Engineer: The target is the HTH merR-type domain-containing protein from Alkanindiges hydrocarboniclasticus.

Target sequence: MMYSIKLFASKTGLSTYTLRFYEKLQLLDPHRQANGHRYYTEQDLSWVHFIMPLKDKNMPLKTIQHYAALRQQGNTTLARRLDILLNHQHTIEQQLEALQGN

Starting binder: MSKSEKKKRKRKARKEMKKVAKEIRALAASPSPEEAAAAGGEDAEEIGERLFAFVVRLLLLLLQ

Co-folded model of the target and the binder:
Amino acid sequence: MMYSIKLFASKTGLSTYTLRFYEKLQLLDPHRQANGHRYYTEQDLSWVHFIMPLKDKNMPLKTIQHYAALRQQGNTTLARRLDILLNHQHTIEQQLEALQGN
Amino acid sequence: MSKSEKKKRKRKARKEMKKVAKEIRALAASPSPEEAAAAGGEDAEEIGERLFAFVVRLLLLLLQ
Repeated sequence: MMYSIKLFASKTGLSTYTLRFYEKLQLLDPHRQANGHRYYTEQDLSWVHFIMPLKDKNMPLKTIQHYAALRQQGNTTLARRLDILLNHQHTIEQQLEALQGN
Repeated sequence: MSKSEKKKRKRKARKEMKKVAKEIRALAASPSPEEAAAAGGEDAEEIGERLFAFVVRLLLLLLQ
């Protein structure tokens, strides 16, 4: 299914301003129709649902951008992308354990 | 949720994380996406995207 910027904003809960900002940061790369209007795909929706929880768990924006750039390179970067996620998990788990320690 | 139930869910999530990480590394070691597609299998890119989505869900459980 193809979504206009307004419909995609509604589906994701993001403002149209935020969607354009994510495009500027190269976190989103929407297609363009012949008239120049942006359209978003189900793959774009899945991608937004992927990165939103990472932001909520304090993954630095630059790290998310690095992951996004690797993702655009395709399957040659699968292991590198996995390492980004596991390293973030490890870092946060260590911080949580330190706060719970005596 | 109780402290004990939360700890049990995290332990299960760690086990599942190890399994999915192994699957992603196996996918990364497989033939090129073009060769995998020619073999008639599911697109490696789609498989990878689903596995990473599962990784994020497990990560959320571990970090709550």

Analyst: All structures and outcomes here are computed predictions, not laboratory measurements.

Engineer: In the binder's first helix, I24 touches target L78 and L82, and L27 touches L78. In its third, E45 grazes target N75. Would I to L at position 24, L to F at 27 and E to F at 45 be a gain or a loss?

Analyst: A large predicted loss. No reliable binding pose emerges, and the blame can't be divided.

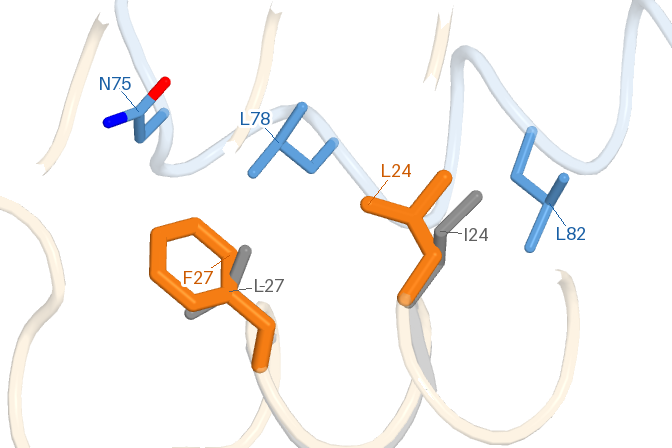
I to L at 24 and L to F at 27 near target L78 and L82, with old side chains gray, new ones orange and target residues blue. These views use one predicted model apiece and draw its polar contacts as dashes; a bond that most other predictions lack is treated as absent in the text.

Engineer: Third-helix L60 rests on target P53 and K57. Does L to M at position 60 weaken or strengthen binding?

Analyst: It strengthens predicted binding and is carried forward. M60 touches the same residues, so flexible methionine may simply fit them better.

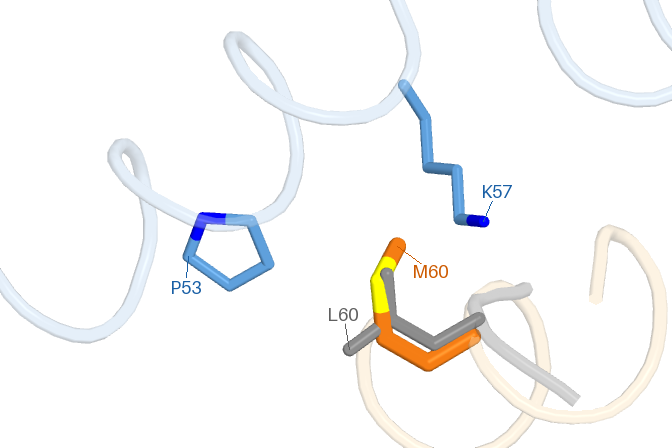
L to M at 60 beside target P53 and K57.

Engineer: First-helix R25 touches target L82 and forms a salt bridge with D83. Third-helix A44 grazes target N75, and L59 meets target Q89. With R to V at position 25, A to Y at 44 and L to Y at 59, would binding suffer?

Analyst: Yes, predicted binding suffers badly, with no convincing pose. Losing the salt bridge may contribute.

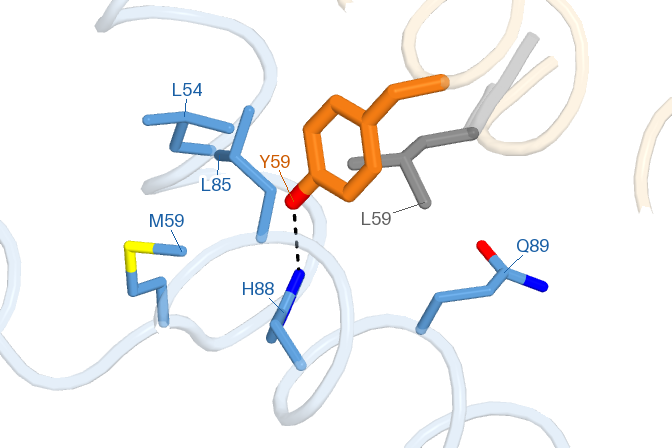
L to Y at 59 near target L85, H88 and Q89.

Engineer: Third-helix L63 touches target K57 and I92, with a backbone hydrogen bond to K57. Is L to M at position 63, with R to K at 25 and M to Q at 60, predicted to strengthen or weaken binding?

Analyst: To weaken it greatly, leaving the pose uncertain. Polar glutamine may suit target P53 poorly, but its effect isn't isolated.

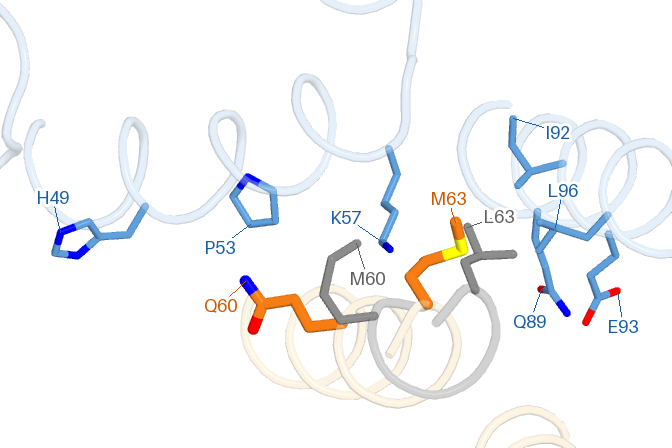
L to M at 63 and M to Q at 60, overlaid on the earlier pose near target P53, K57 and I92.

Engineer: First-helix A21 sits against target L82. How do A to G at position 21, L to P at 27 and M to D at 60 alter the interaction?

Analyst: The modelled interaction is sharply diminished, with no dependable pose. Glycine and proline may destabilize the helix, while aspartate puts charge at a nonpolar contact.

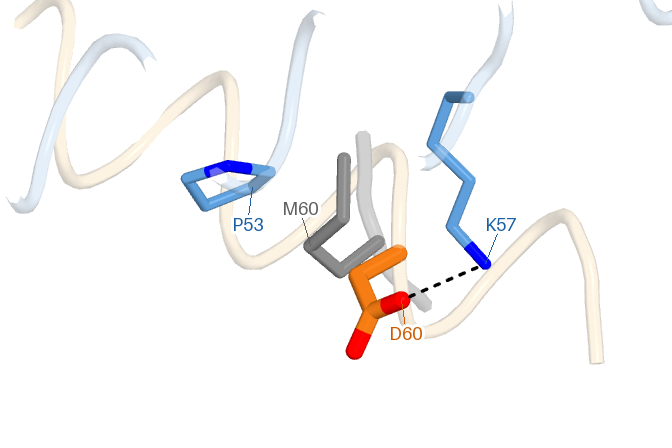
M to D at 60 beside target P53 and K57.

Engineer: Third-helix L62 just brushes target Q89 and E93. Is L to S at position 62, with R to M at 25 and L to Y at 27, tolerated?

Analyst: No, predicted affinity falls steeply, and the binder can't be placed reliably. Methionine can't form the salt bridge to target D83, which is one possible cause.

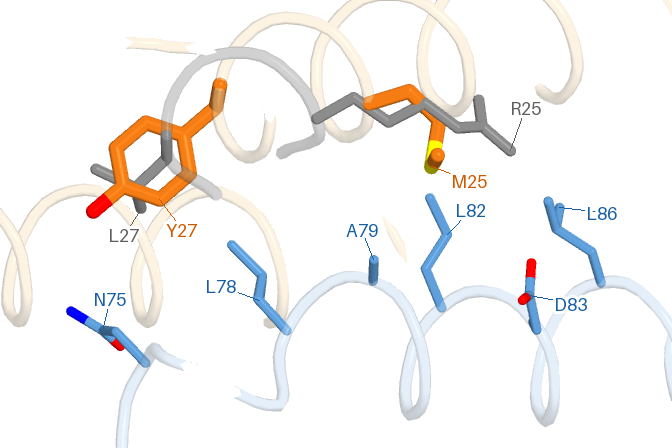
R to M at 25 and L to Y at 27 near target L78, L82 and D83.

Engineer: Would R to K at position 25 alone, beside target L82 and D83, be a gain or a loss?

Analyst: A large predicted loss. K25 keeps the charge but makes no lasting contact, suggesting that arginine's reach and broad guanidinium group matter. That could also help explain the earlier mutants lacking R25.

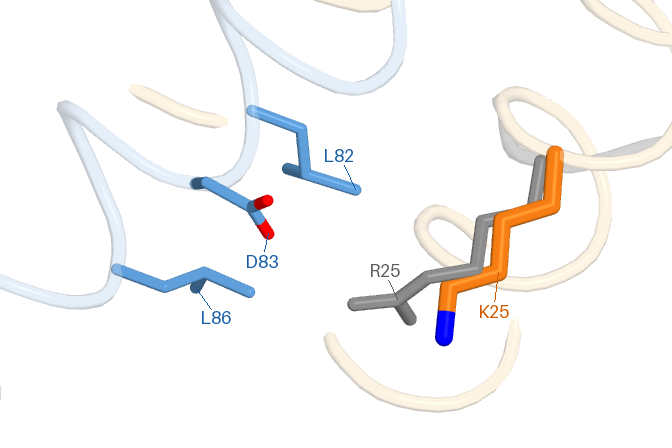
R to K at 25 near target L82, D83 and L86.

Engineer: Third-helix F52 nestles among target F50, L78, R81, L82 and L85. Binder A53 grazes target F50, and the binder's terminal Q64 grazes K57. Do F to R at position 52, A to T at 53 and Q to T at 64 weaken or strengthen binding?

Analyst: They greatly weaken predicted binding, and no clear pose remains. Arginine probably fits badly in a greasy pocket bordered by positive R81.

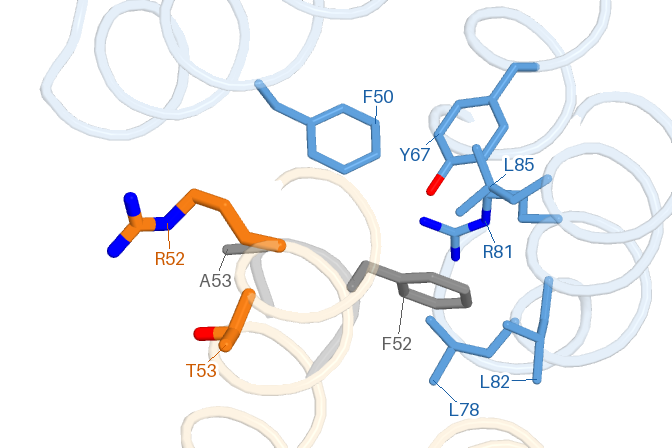
F to R at 52 and A to T at 53 near target F50, R81 and L85.

Engineer: First-helix M17 lies on target L86. With M to Y at position 17, F to I at 52 and L to F at 59, would binding suffer?

Analyst: Yes, severely, in the prediction. Y17 keeps target L86, F59 reaches target H88, Q89 and I92, and binder A44 and E45 gain contacts around target N75. But I52 retains only target F50, and binder A21, A28 and V55 lose their packing. An underfilled pocket may outweigh the gains.

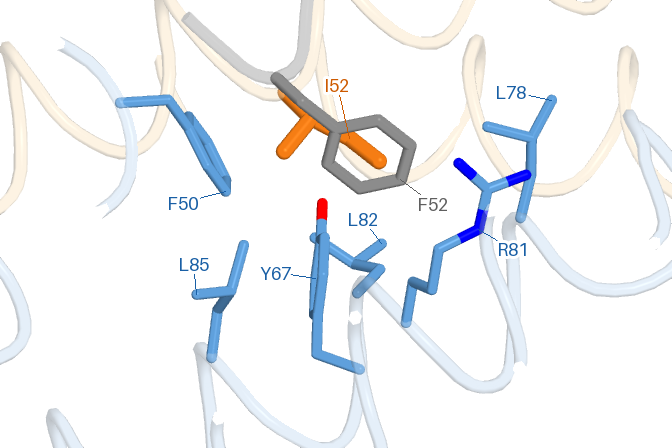
F to I at 52 near target F50, L78, L82 and L85.

Engineer: Is L to F at position 62, at that light contact with target Q89 and E93, predicted to strengthen or weaken binding?

Analyst: To weaken it greatly. F62 presses on both, and binder E45 gains bonds to target N75 and R81, but binder L63 loses its hydrogen bond to K57. The ring may displace the helix end.

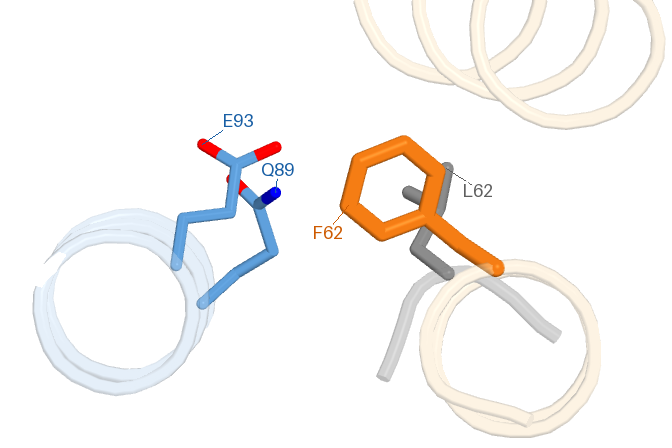
L to F at 62 beside target Q89 and E93.

Engineer: Third-helix V56 contacts target F50, P53 and L54. How do V to M at position 56, M to Y at 17 and F to W at 52 alter the interaction?

Analyst: The computed interaction is much diminished, without a trustworthy pose. Enlarging both 52 and 56 may crowd target F50.

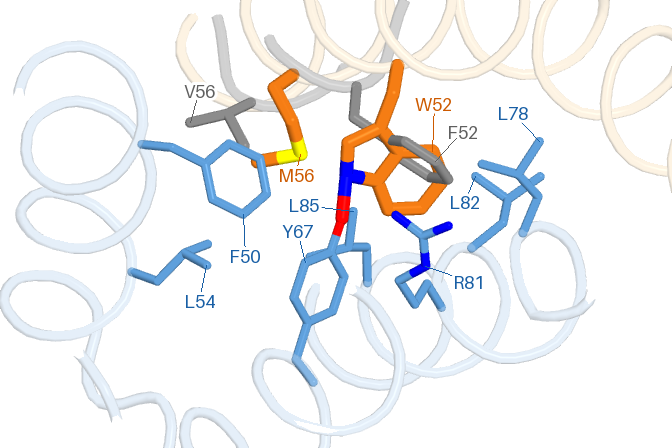
F to W at 52 and V to M at 56 near target F50, L54 and L85.

Engineer: Binder E45 grazes target N75, L59 meets target Q89, and L63 meets target K57 and I92. Are E to G at position 45, L to M at 59 and L to F at 63 tolerated?

Analyst: Yes, and predicted affinity even improves. G45 makes a backbone hydrogen bond to target N75, binder M59 touches target L54, L85, H88 and Q89, and F63 spans target K57, Q89, I92, E93 and L96. Broader packing probably helps, though no single mutation can be credited. All three join M60 in the best design so far.

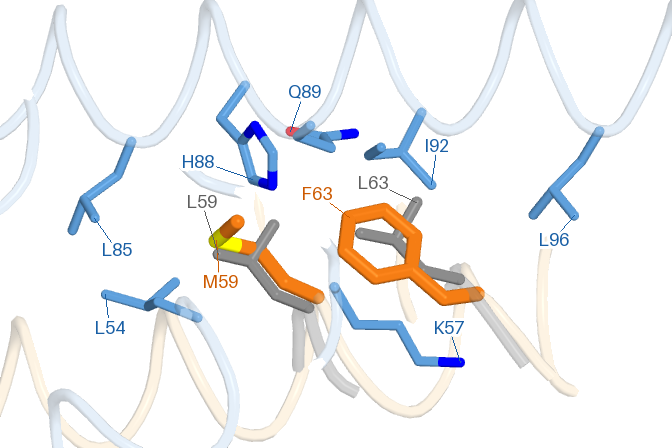
L to F at 63 and L to M at 59 near target L54, H88, I92 and L96.

Engineer: First-helix R11 has no lasting contact, F52 fills its pocket, and third-helix V55 touches target L85. Would R to K at position 11, F to E at 52 and V to H at 55 be a gain or a loss?

Analyst: A predicted loss, with a shifted pose. K11 stays free, E52 bonds with target Y67, R71 and R81, and H55 hydrogen-bonds to target H88. Binder M17, L27 and A28 lose their packing, which the new contacts apparently don't repay.

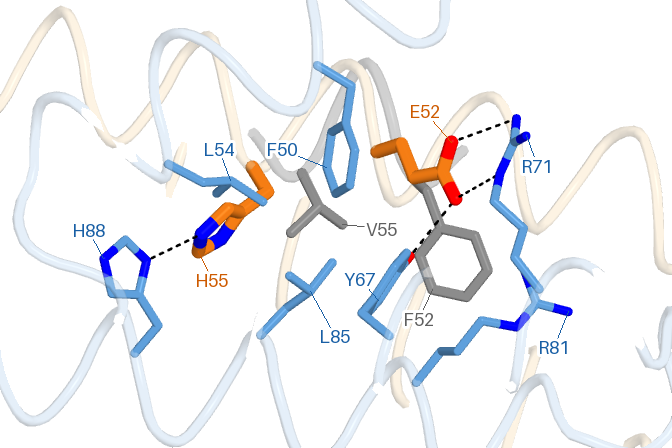
F to E at 52 and V to H at 55 near target Y67, R71, R81 and H88.

Engineer: In the best design so far, L62 rests against target Q89 and E93. Does L to Y at position 62 weaken or strengthen binding?

Analyst: It greatly weakens predicted binding. Y62 keeps only Q89. As with phenylalanine, a ring seems too bulky here.

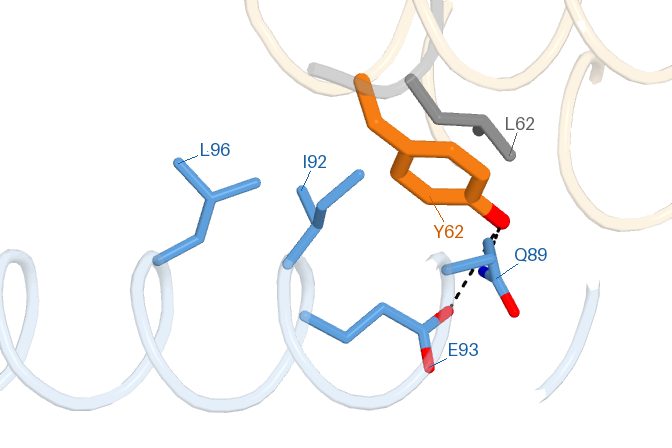
L to Y at 62 near target Q89 and E93.

Engineer: With only F to E at position 52, in the pocket lined by target F50 and leucines, would binding suffer?

Analyst: Yes, predicted binding suffers heavily, and no credible pose appears. Burying a charge in place of the ring is probably costly.

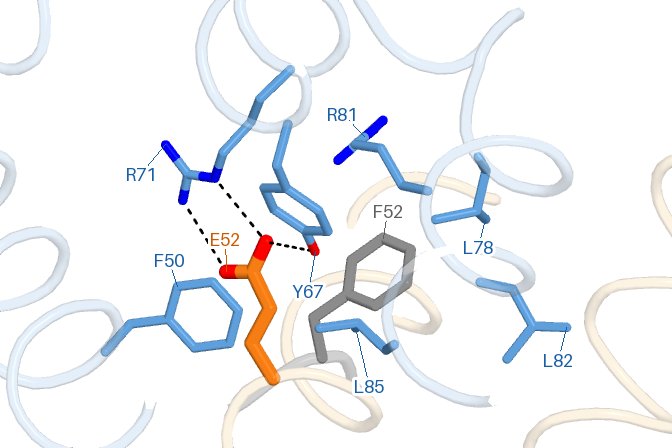
F to E at 52 near target F50, L78, L82 and L85.

Engineer: Is V to H at position 55 alone, against target L85, predicted to strengthen or weaken binding?

Analyst: To weaken it greatly. H55 still touches L85, but despite new contacts elsewhere, binder M17, L27 and A28 lose theirs, perhaps because the larger side chain tilts the binder. The contacts don't explain why H55 and E52 each fare worse alone than in the triple mutant.

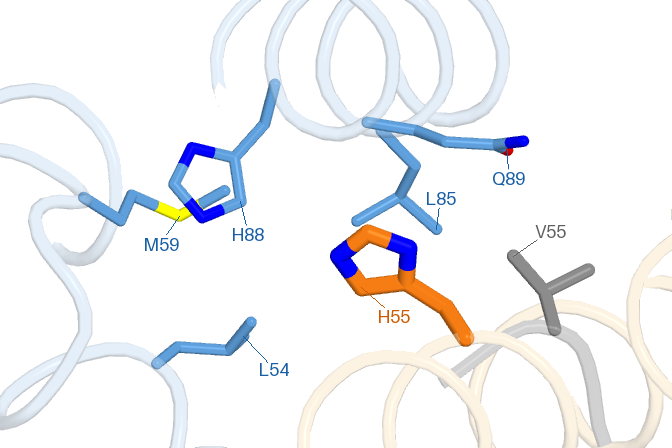
V to H at 55 near target L85 and H88.

Engineer: Second-helix A36 makes no lasting target contact. How does A to M at position 36 alter the interaction?

Analyst: It leaves the predicted interaction about the same and isn't kept. M36 doesn't engage the target either, which is probably why.

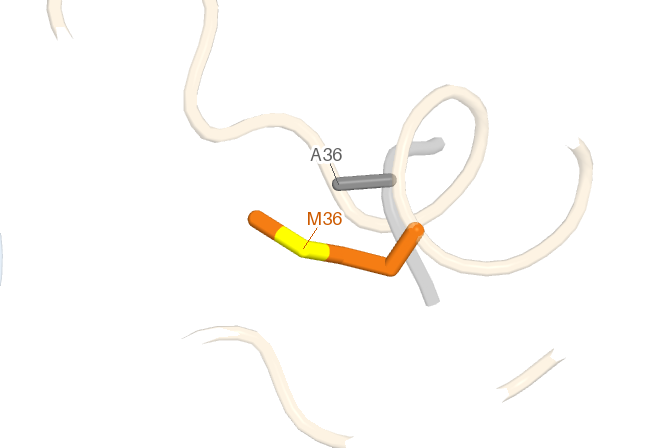
A to M at 36, with no target residue close enough to draw.

Engineer: Which design is best overall?

Analyst: The one carrying G45, M59, M60 and F63, which has a confidently modelled interface and better predicted binding than the start.

Final binder: MSKSEKKKRKRKARKEMKKVAKEIRALAASPSPEEAAAAGGEDAGEIGERLFAFVVRLMMLLFQ

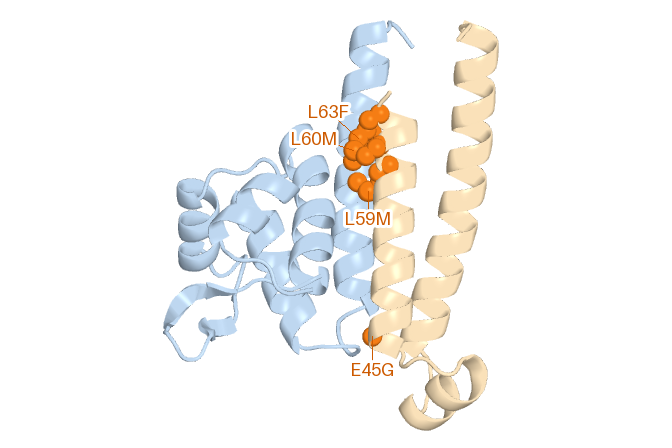
The final complex, with the target pale blue, the binder pale orange and changed side chains as orange spheres.

Engineer: What does this target want from a binder?

Analyst: The predictions favor two helices covering its nonpolar surface. On the binder's third helix, they favor phenylalanine at 52 in the pocket around target F50, compact valine at 55, methionine at 60 and leucine at 62, plus G45, M59 and F63 as a set. On the first, they favor arginine at 25 paired with target D83, and intact nonpolar packing against target L78, L82 and L86.

They argue against lysine at 25, charge at 52, histidine at 55 and aromatic rings at 62, and more tentatively against helix breakers or polar residues at 60. New contacts seem to help little when existing ones are lost to make them.